# Fitting an antibody Fv to a HIT family protein

A phenylalanine in a loop of the target, a HIT family protein from Bacteroidota, offers a binder an aromatic ring among aliphatic neighbours. Elsewhere on the site runs a more polar stretch bearing lysines, glutamines and an aspartate.

Target: MASIFTKIINGEIPSYKIAENDQYIAILDAFPLVEGHVLVIPKQEVDKIFDLDKETYSGLMDFAYDIAKAIEKAIPCLRVGVAVVGLEVPHVHVHLVPLNSMDDINFKNPKLQLDSTQMYVIAEKIKSSL

Starting Fv: VH: EVQLVESGGGLVKPGGSLRLSCAASGYDFGIFPIHWVRQAPGKGLEWIGYIDIEYDSAHYNEKFKTRFTISVDKAKNSAYLQMNSLRAEDTAVYYCTRQEYPIVGLAYWGQGTLVTVSS VL: DIQMTQSPSSLSASVGDRVTITCRASEDISNNLAWYQQKPGKVPKLLIYDASTLQTGVPSRFSGTGSGTDYTLTISSLQPEDVATYFCQQNRYYPTTFGQGTKLEIK

Structure prediction before any mutation:
Amino acid sequence: MASIFTKIINGEIPSYKIAENDQYIAILDAFPLVEGHVLVIPKQEVDKIFDLDKETYSGLMDFAYDIAKAIEKAIPCLRVGVAVVGLEVPHVHVHLVPLNSMDDINFKNPKLQLDSTQMYVIAEKIKSSL
Amino acid sequence: EVQLVESGGGLVKPGGSLRLSCAASGYDFGIFPIHWVRQAPGKGLEWIGYIDIEYDSAHYNEKFKTRFTISVDKAKNSAYLQMNSLRAEDTAVYYCTRQEYPIVGLAYWGQGTLVTVSS
Amino acid sequence: DIQMTQSPSSLSASVGDRVTITCRASEDISNNLAWYQQKPGKVPKLLIYDASTLQTGVPSRFSGTGSGTDYTLTISSLQPEDVATYFCQQNRYYPTTFGQGTKLEIK
């Protein structure tokens, strides 16, 4: 069964897209820790990041680098934190989290509730900084 | 098809405890938070809290935090509401609910389970 | 906590009437507002989210408007199956909170 990210990539489920190419996509996390929380995802459905071949892995991180730079410009933060977890969704996704404190990348925190207008504005800010 | 089924309601005396279950099916249980909402007879809706199943992290309306606990059993695709020190004002139909990605709003509701707290 | 106040608490209207129900938040909730319909003996059903967006399968006679603290649900032409209690919910701040409900009846 296709992962939720494959369904988003295929257009079956809507998302707040930041950037996309033939191999990768960046979207806002729908359950964000903070404003500007982005997921960078390979279109190839592989469960574990280190099971990606090196070319795909390297390209994923290069793509994430560009997205992180855009986040830094668009979203007030001290830096962008990077994490890979993925125990529940068996499709590689890299978390890019704007940080103003160590606690901002605590996945046990309650997630922000942002409406579609707020999410659209955040996505457009980040896109504009690419 | 997404389905949520509550169970475990019944009659309990004041001061008692009860555990409600929410059995989920038709979707990947681990990636969608489960909310609990209650409705006293003839009254409005009151949010109790939710659990982020992915990170096993429960969040509560402060009103309930000391007496109610939300938990999950991923192997059974089930969420639970443990209610302690029950009072007459806890008499209500209890619903489990879920958002539809990426919509903020409770799109899926179970049929509810009635809890009656009475001597 | 954000208090949600609905007006009126109940109303009676005829089939074909235009019906409006209001919801006022105690603070600006930035359009983070949902409307629910609960028919007698049934579970709540999401009608509108983000203040004005219709949930899939909801008839076009339902609409939502508003911003800031003031929001309105409108039924453009009341139908017999619209007999229900209607609730608003703010989702901007935890705890997410509901209005007390508006009971709608047919004359």
């Amino acid at each position: 069964m296709a992962s939720i990210f494959t369904k988003i990539i295929n257009g079956e489920i809507p998302s707040y897209k930041i950037a996309e190419n033939d191999q990768y996509i960046a979207i806002l996390d729908a359950f964000p820790l903070v404003e500007g929380h982005v997921l960078v995802i390979p279109k190839q459905e592989v469960d574990k990041i280190f099971d990606l071949d090196k070319e795909t892995y390297s390209g994923l991180m290069d793509f994430a680098y560009d997205i992180a730079k855009a986040i830094e410009k668009a979203i007030p933060c001290l830096r962008v934190g990077v994490a890979v977890v993925g125990l529940e969704v068996p499709h590689v996704h890299v978390h890019l989290v704007p940080l103003n404190s160590m606690d901002d990348i605590n996945f046990k925190n309650p997630k922000l509730q942002l409406d579609s207008t707020q999410m659209y504005v955040i996505a457009e800010k980040i896109k504009s900084s690419l | 098809e997404v389905q949520l089924v509550e169970s475990g309601g019944g009659l309990v005396k004041p001061g008692g405890s009860l555990r409600l279950s929410c059995a989920a099916s038709g979707y990947d249980f681990g990636i969608f938070p489960i909310h609990w909402v209650r409705q006293a007879p003839g009254k409005g809706l009151e949010w109790i809290g939710y659990i982020d199943i992915e990170y096993d992290s429960a969040h509560y309306n402060e009103k309930f935090k000391t007496r109610f606990t939300i938990s999950v059993d991923k192997a059974k695709n089930s969420a639970y509401l443990q209610m302690n020190s029950l009072r007459a004002e806890d008499t209500a139909v209890y619903y489990c609910t879920r958002q539809e990605y990426p919509i903020v709003g409770l799109a899926y509701w179970g049929q509810g389970t009635l809890v009656t707290v009475s001597s | 906590d954000i208090q949600m106040t609905q007006s009126p608490s109940s109303l009676s209207a005829s089939v074909g009437d235009r019906v409006t129900i209001t919801c006022r938040a105690s603070e600006d909730i930035s359009n983070n507002l949902a409307w629910y319909q609960q028919k007698p003996g049934k579970v709540p059903k999401l009608l509108i989210y983000d203040a004005s967006t219709l949930q899939t399968g909801v008839p076009s006679r339902f609409s939502g408007t508003g911003s800031g603290t003031d929001y309105t649900l409108t039924i453009s032409s009341l139908q017999p199956e619209d007999v229900a209690t209607y609730f608003c919910q703010q989702n901007r701040y935890y705890p997410t909170t509901f209005g007390q409900g508006t009971k709608l009846e047919i004359k």

Numbering is sequential along each chain. All structures and changes in binding come from computation, and none has been checked by measurement. Each candidate is compared with the baseline, the best design so far.

## Heavy S57D + H59F + Q99F

With these mutations, the binder is predicted to underperform the baseline by far. In CDR-H2, heavy Ser57 and His59 normally hydrogen-bond to the backbone of target Lys108, while Gln99 in CDR-H3 grazes target Phe31. The candidate cannot be placed reliably, so lost hydrogen bonds and added bulk are only possible causes.

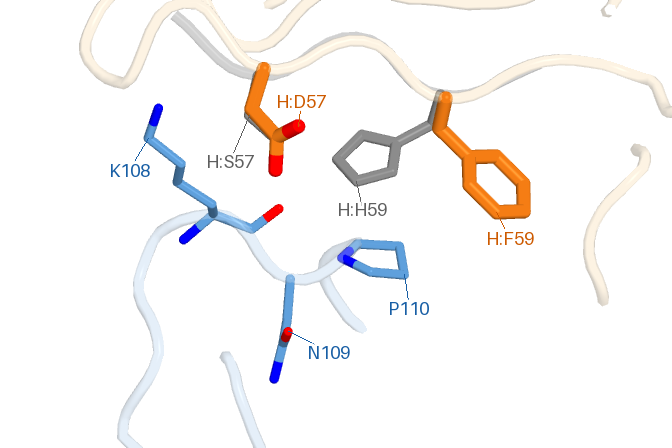
Heavy H59F + S57D, overlaid on the earlier pose near target Lys108, Asn109 and Pro110, with old side chains gray, new ones orange and target residues blue. Throughout, dashed lines are the polar contacts of just the one model drawn; the description keeps to bonds found in a majority of the models.

## Heavy I31F + V104N

This variant shows better predicted binding and becomes the baseline. Heavy Ile31 in CDR-H1 touches target Ile4 and Val89; phenylalanine also reaches target Phe5 and Phe31. In CDR-H3, heavy Asn104 turns a marginal valine contact into a hydrogen bond with the target's Leu114 backbone. Either the ring among hydrophobic groups or the amide beside exposed backbone could explain the gain.

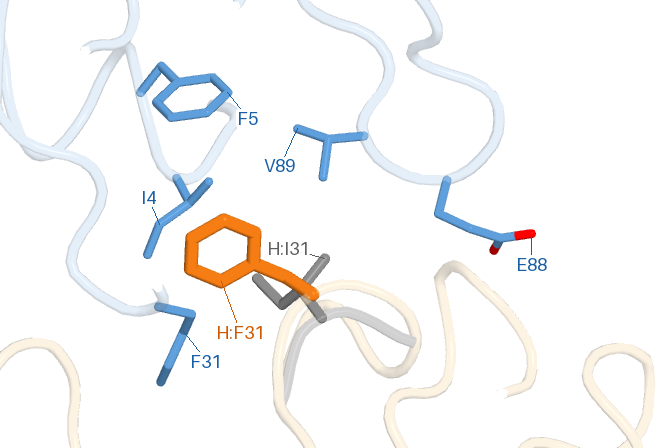
Heavy I31F beside target Ile4, Phe5, Phe31 and Val89.

## Heavy Y101V + P102G

Where these CDR-H3 mutations are made, predicted affinity climbs, and both are carried forward. Heavy Tyr101 covers target Ile8, Ile13, Ala30 and Phe31, but valine retains only Ile13. Glycine largely gives up the proline's contacts with target Pro14 and Tyr16. These losses do not explain an improvement; a freer loop or a new salt bridge from heavy Asp28 to target Lys7 might.

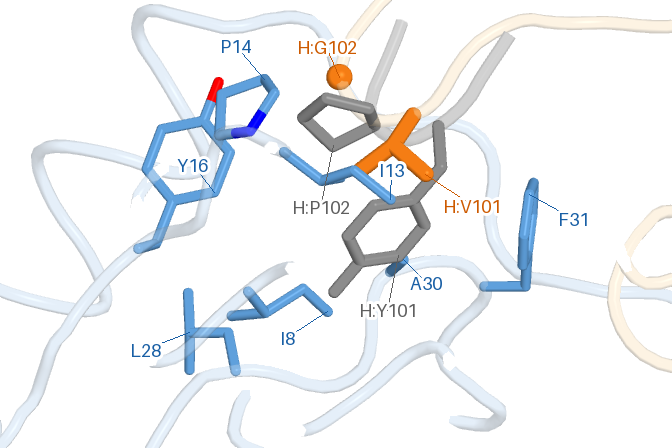
Heavy Y101V + P102G near target Ile8, Ile13, Pro14 and Tyr16.

## Heavy F31Y + S57A + G102S

Next to the baseline, this variant is expected to bind about equally well, and it is not adopted. Heavy Tyr31 keeps the phenylalanine's partners and adds target Val89. Heavy Ala57 loses the hydrogen bond to target Lys108 but still rests against it, and heavy Ser102 only skims target Pro14 and Tyr16. These conservative exchanges appear tolerated, although opposing effects could cancel.

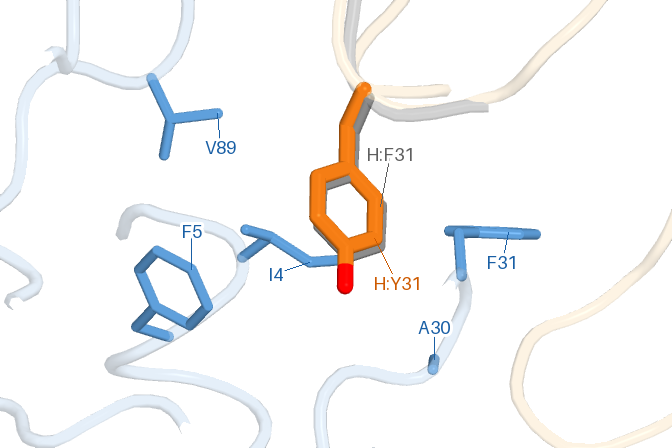
Heavy F31Y beside target Ile4, Phe5, Phe31 and Val89.

## Heavy F31D + S57G + light Y94T

This candidate falls far short of the baseline in the prediction, and has no dependable pose. Heavy position 31 trades a ring for a charge that would face hydrophobic residues, and position 57 loses its side chain. Threonine replaces light Tyr94, a CDR-L3 residue that touches target Pro110 and Gln113 and hydrogen-bonds to the Lys111 backbone. Any of these could be costly.

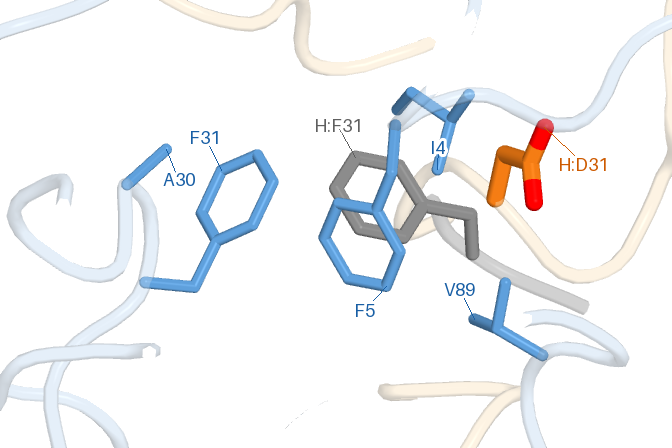
Heavy F31D with target Ile4, Phe5, Phe31 and Val89.

## Heavy D28N + D56E + light N32V

The variant shows essentially unchanged predicted binding, so the baseline stands. In CDR-H1, heavy Asn28 replaces the salt bridge to target Lys7 with hydrogen bonds to that lysine and the Ala2 backbone. Heavy Glu56 drops a faint contact with target Lys108. Light Val32 in CDR-L1 leans on target Asp115 instead of bonding to its backbone. The salt bridge seems replaceable.

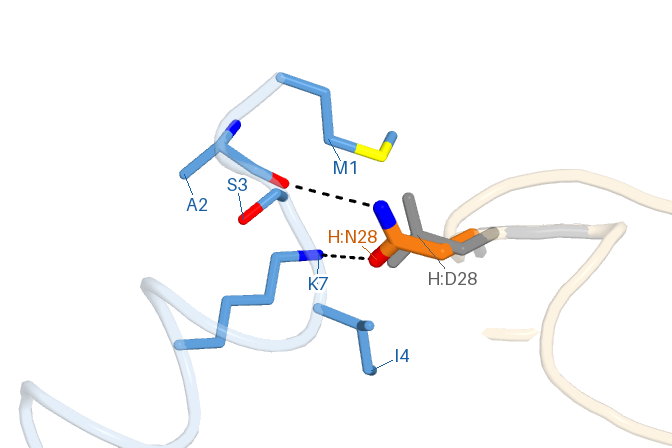
Heavy D28N near target Ala2, Ile4 and Lys7.

## Heavy F31A + Q99Y + N104R

Here the computed affinity drops steeply. Alanine removes the heavy-chain ring that meets target Ile4, Phe5 and Phe31. Large residues replace heavy Gln99 and Asn104, which in this baseline only brush target Phe31 and the Gln113–Leu114 segment, respectively. A cavity or crowding is plausible, but the pose is too uncertain to say.

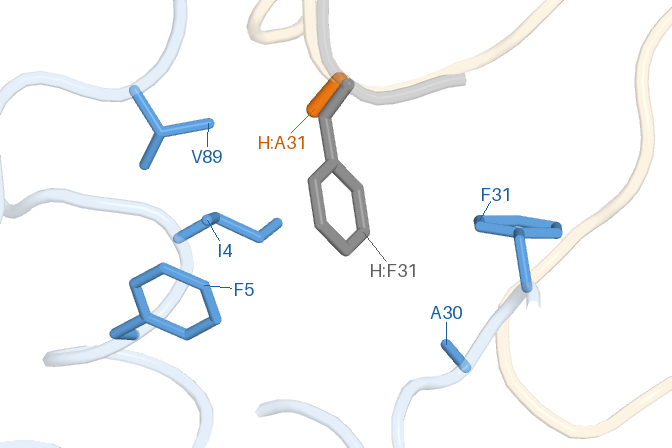
Heavy F31A, overlaid on the earlier pose near target Ile4, Phe5, Phe31 and Val89.

## Light S30L + T53N

This variant is predicted to bind better than the baseline and replaces it. Light Asn53 in CDR-L2 hydrogen-bonds to target Ser116, where threonine has no lasting contact. Light Leu30 in CDR-L1 remains peripheral, grazing target Gln118 as well as Asp115. Light Asp50 also loses its close approach to the like-charged target Asp115, and heavy Asn104 regains its backbone bond. Better polar pairing may account for the gain.

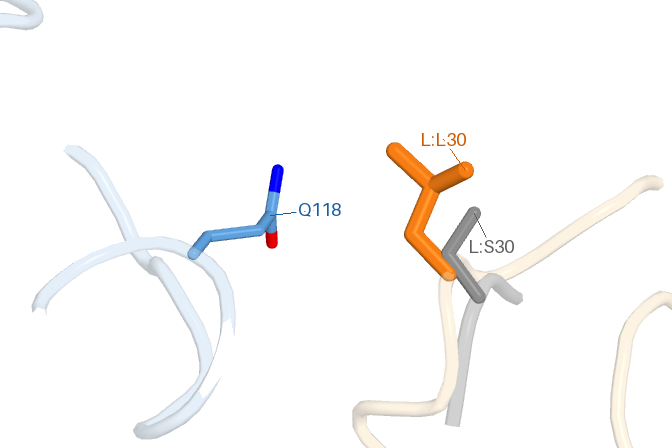
Light S30L near target Gln118.

## Heavy F31P + light N32L

The resulting binder is expected to underperform the baseline by a wide margin. Heavy Pro31 keeps target Ile4 and gains Val89 but loses Phe31, and the modelled bonds from the heavy chain to target Lys7 and His95 disappear. Light Leu32 presses against target Gln113, Leu114 and Asp115, closer than the asparagine. Losing the aromatic pairing, or constraining CDR-H1 with proline, may outweigh this added contact.

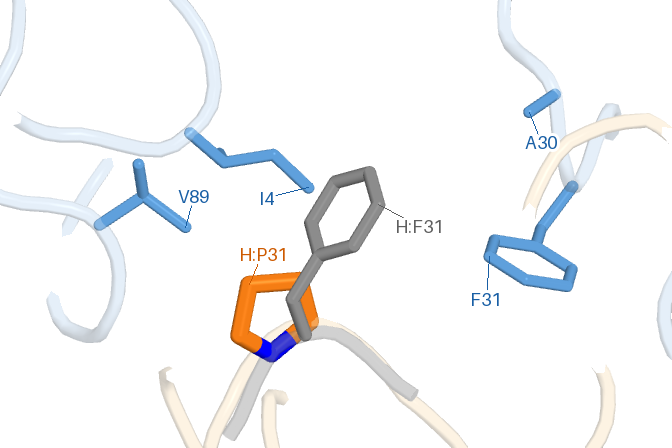
Heavy F31P beside target Ile4, Phe31 and Val89.

## Heavy D28T + S57A + V101Y

The candidate shows improved predicted binding and becomes the baseline. Restored heavy Tyr101 spreads across target Ile4, Ile8, Ile13 and Ala30, where valine reaches only Ile13. Heavy Thr28 gives up target Ile4 and the Lys7 salt bridge, and heavy Ala57 forfeits its hydrogen bond to target Lys108. Hydrophobic burial plausibly compensates. Tyrosine now sits beside glycine, which suggests that the earlier gain may have owed more to P102G than to valine.

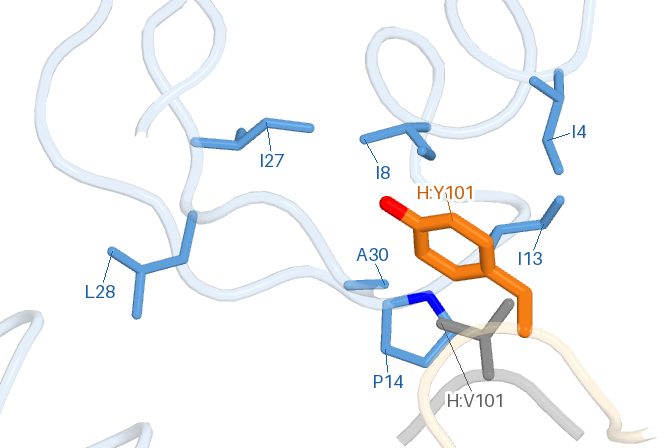
Heavy V101Y among target Ile4, Ile8, Ile13 and Ala30.

## Heavy F31V + Y55Q

With this pair, modelled affinity falls sharply. Heavy Val31 holds only target Val89, losing Ile4 and Phe31. In CDR-H2, heavy Gln55 keeps the tyrosine's partner, target Phe107, and adds Lys108. Both mutations remove a ring that meets a target phenylalanine, and a new bond from heavy Glu54 to the target's Leu87 backbone apparently cannot compensate.

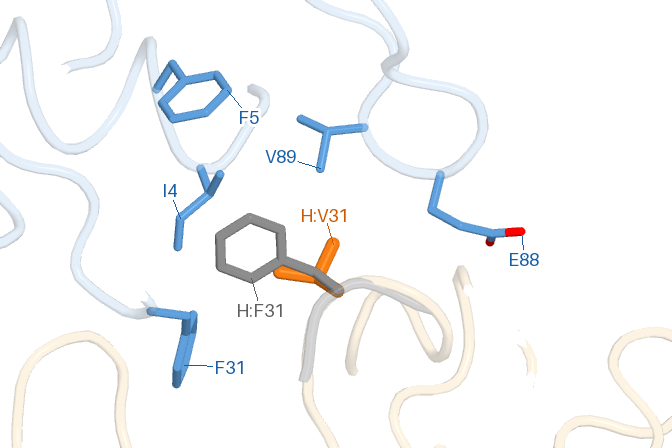
Heavy F31V near target Ile4, Phe31 and Val89.

## Heavy G102P + N104I + light L30S

Against the baseline, this variant is predicted to bind far worse. Heavy Pro102 recovers contact with target Pro14 and Tyr16. Heavy Ile104 lies against target Gln113 and Leu114 but loses the backbone hydrogen bond, and light Ser30 no longer grazes target Gln118. A stiffer CDR-H3 or an unpartnered backbone group could cost more than the extra packing provides.

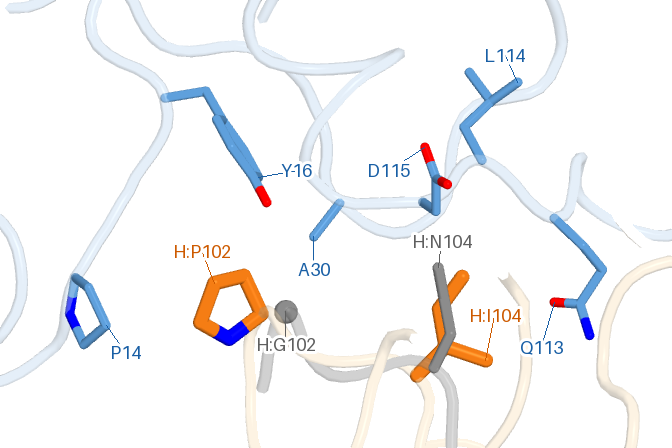
Heavy N104I + G102P near target Pro14, Tyr16, Gln113 and Leu114.

## Heavy Q99M + light Y94N

This binder underperforms the baseline in the computation. Light Tyr94 rests on target Pro110 and hydrogen-bonds to Gln113 and the Lys111 backbone; the shorter asparagine sustains none of this. Heavy Met99 merely shifts a slight contact from target Phe31 to Gln113, while heavy Pro33 loses target Phe31. The missing tyrosine is the likelier cause.

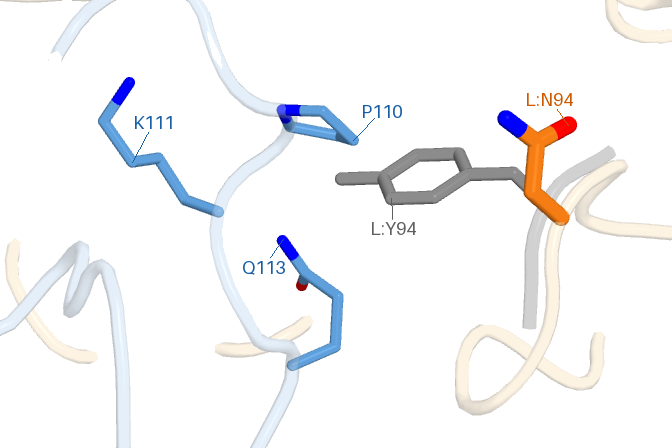
Light Y94N near target Pro110, Lys111 and Gln113.

## Heavy F31L + N104L + light N32H

The variant shows much poorer predicted binding. Heavy Leu31 retains target Ile4 and Val89 but misses Phe31, and heavy Leu104 exchanges the bond to the target's Leu114 backbone for nonpolar contact. Light His32 keeps the asparagine's backbone bonds and adds a hydrogen bond to target Gln118, though light Asp50 again approaches target Asp115. The heavy-chain losses and this repulsion may dominate.

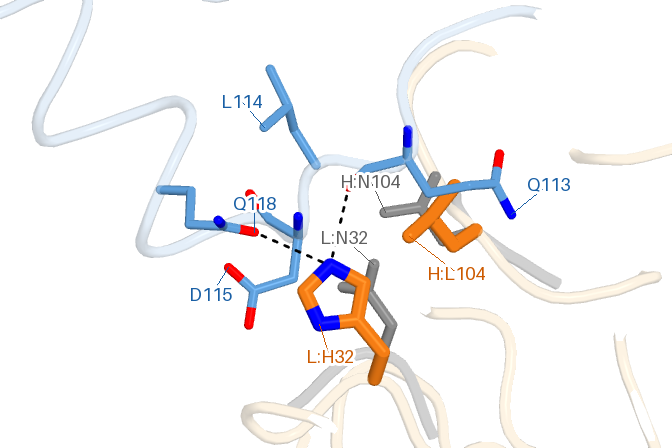
Light N32H + heavy N104L along target Gln113, Leu114, Asp115 and Gln118.

## Heavy Y101F + light L30Y

When these mutations are made, predicted affinity drops a long way. Heavy Phe101 has the same partners as tyrosine, and light Tyr30, like leucine, only skims target Asp115 and Gln118. Elsewhere, light Tyr94 loses its bond to target Gln113 while light Asp50 gains one to Ser116. The contacts do not explain so large a change.

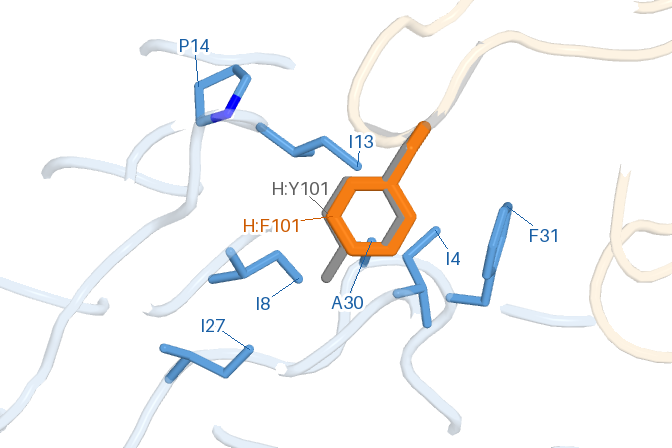
Heavy Y101F among target Ile4, Ile8, Ile13 and Ala30.

## Heavy F31I + A57L

This variant is expected to bind far worse than the baseline, and its placement is unreliable. Heavy position 31 reverts to the isoleucine that originally fell short of target Phe31. Leucine might also crowd target Lys108, which heavy Ala57 already touches. The two effects cannot be separated.

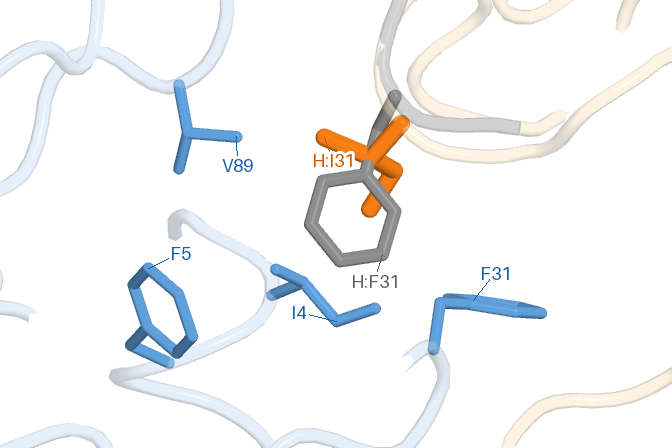
Heavy F31I with target Ile4, Phe5, Phe31 and Val89.

## Heavy F32S + light Y94L

The candidate is predicted to trail the baseline by far. In CDR-H1, heavy Ser32 keeps target Phe31 but loses Ile4. Light Leu94 still meets target Pro110, yet cannot supply the tyrosine's hydrogen bonds to Lys111 and Gln113. Hydrophobic contact alone seems insufficient there, although the lost heavy-chain ring may contribute.

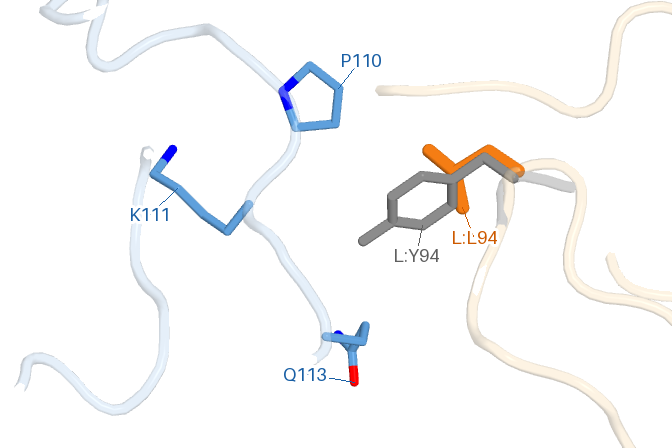
Light Y94L near target Pro110, Lys111 and Gln113.

## The final design

The best design comes from the heavy D28T + S57A + V101Y candidate. Relative to the start, it carries heavy D28T + I31F + S57A + P102G + V104N and light S30L + T53N. Its modelled interface is confident, and it is predicted to bind far better than the starting Fv.

Final Fv: VH: EVQLVESGGGLVKPGGSLRLSCAASGYTFGFFPIHWVRQAPGKGLEWIGYIDIEYDAAHYNEKFKTRFTISVDKAKNSAYLQMNSLRAEDTAVYYCTRQEYGINGLAYWGQGTLVTVSS VL: DIQMTQSPSSLSASVGDRVTITCRASEDILNNLAWYQQKPGKVPKLLIYDASNLQTGVPSRFSGTGSGTDYTLTISSLQPEDVATYFCQQNRYYPTTFGQGTKLEIK

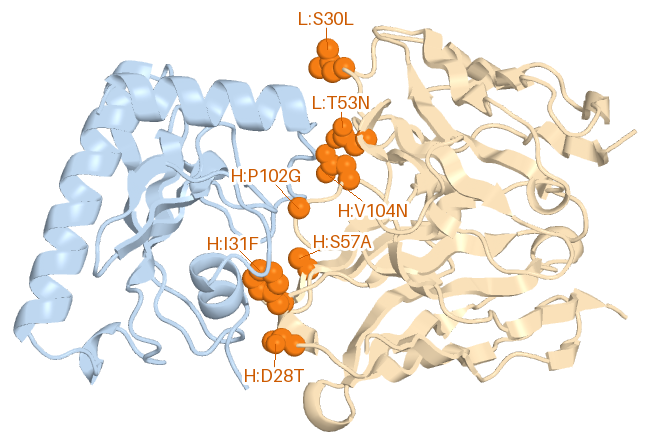
The final complex, with the target pale blue, the binder pale orange and side chains that differ from the start as orange spheres.

## What the target wants from a binder

The predictions favor aromatic side chains over the hydrophobic patch around target Ile4, Ile8, Ile13 and Phe31. Heavy position 31 suits phenylalanine or tyrosine, supported by heavy Phe32 and Tyr101, with a small residue such as glycine at 102.

Along the target's Lys108–Ser116 stretch, they favor hydrogen-bonding groups: heavy Asn104 at the Leu114 backbone, light Asn53 at Ser116, and light Tyr94 spanning Pro110, Lys111 and Gln113. Heavy position 57 accepts serine or alanine. Heavy Tyr50 and Asp52 at target Lys111, and heavy Lys74 at target Glu88, are present in both the starting and final interfaces but remain untested.

The predictions disfavor nonaromatic residues at heavy 31, aliphatic residues at heavy 104, proline at heavy 102 and loss of light Tyr94. Because every candidate combines mutations, these preferences are inferences from recurring patterns, and added contact alone is a poor guide to predicted affinity.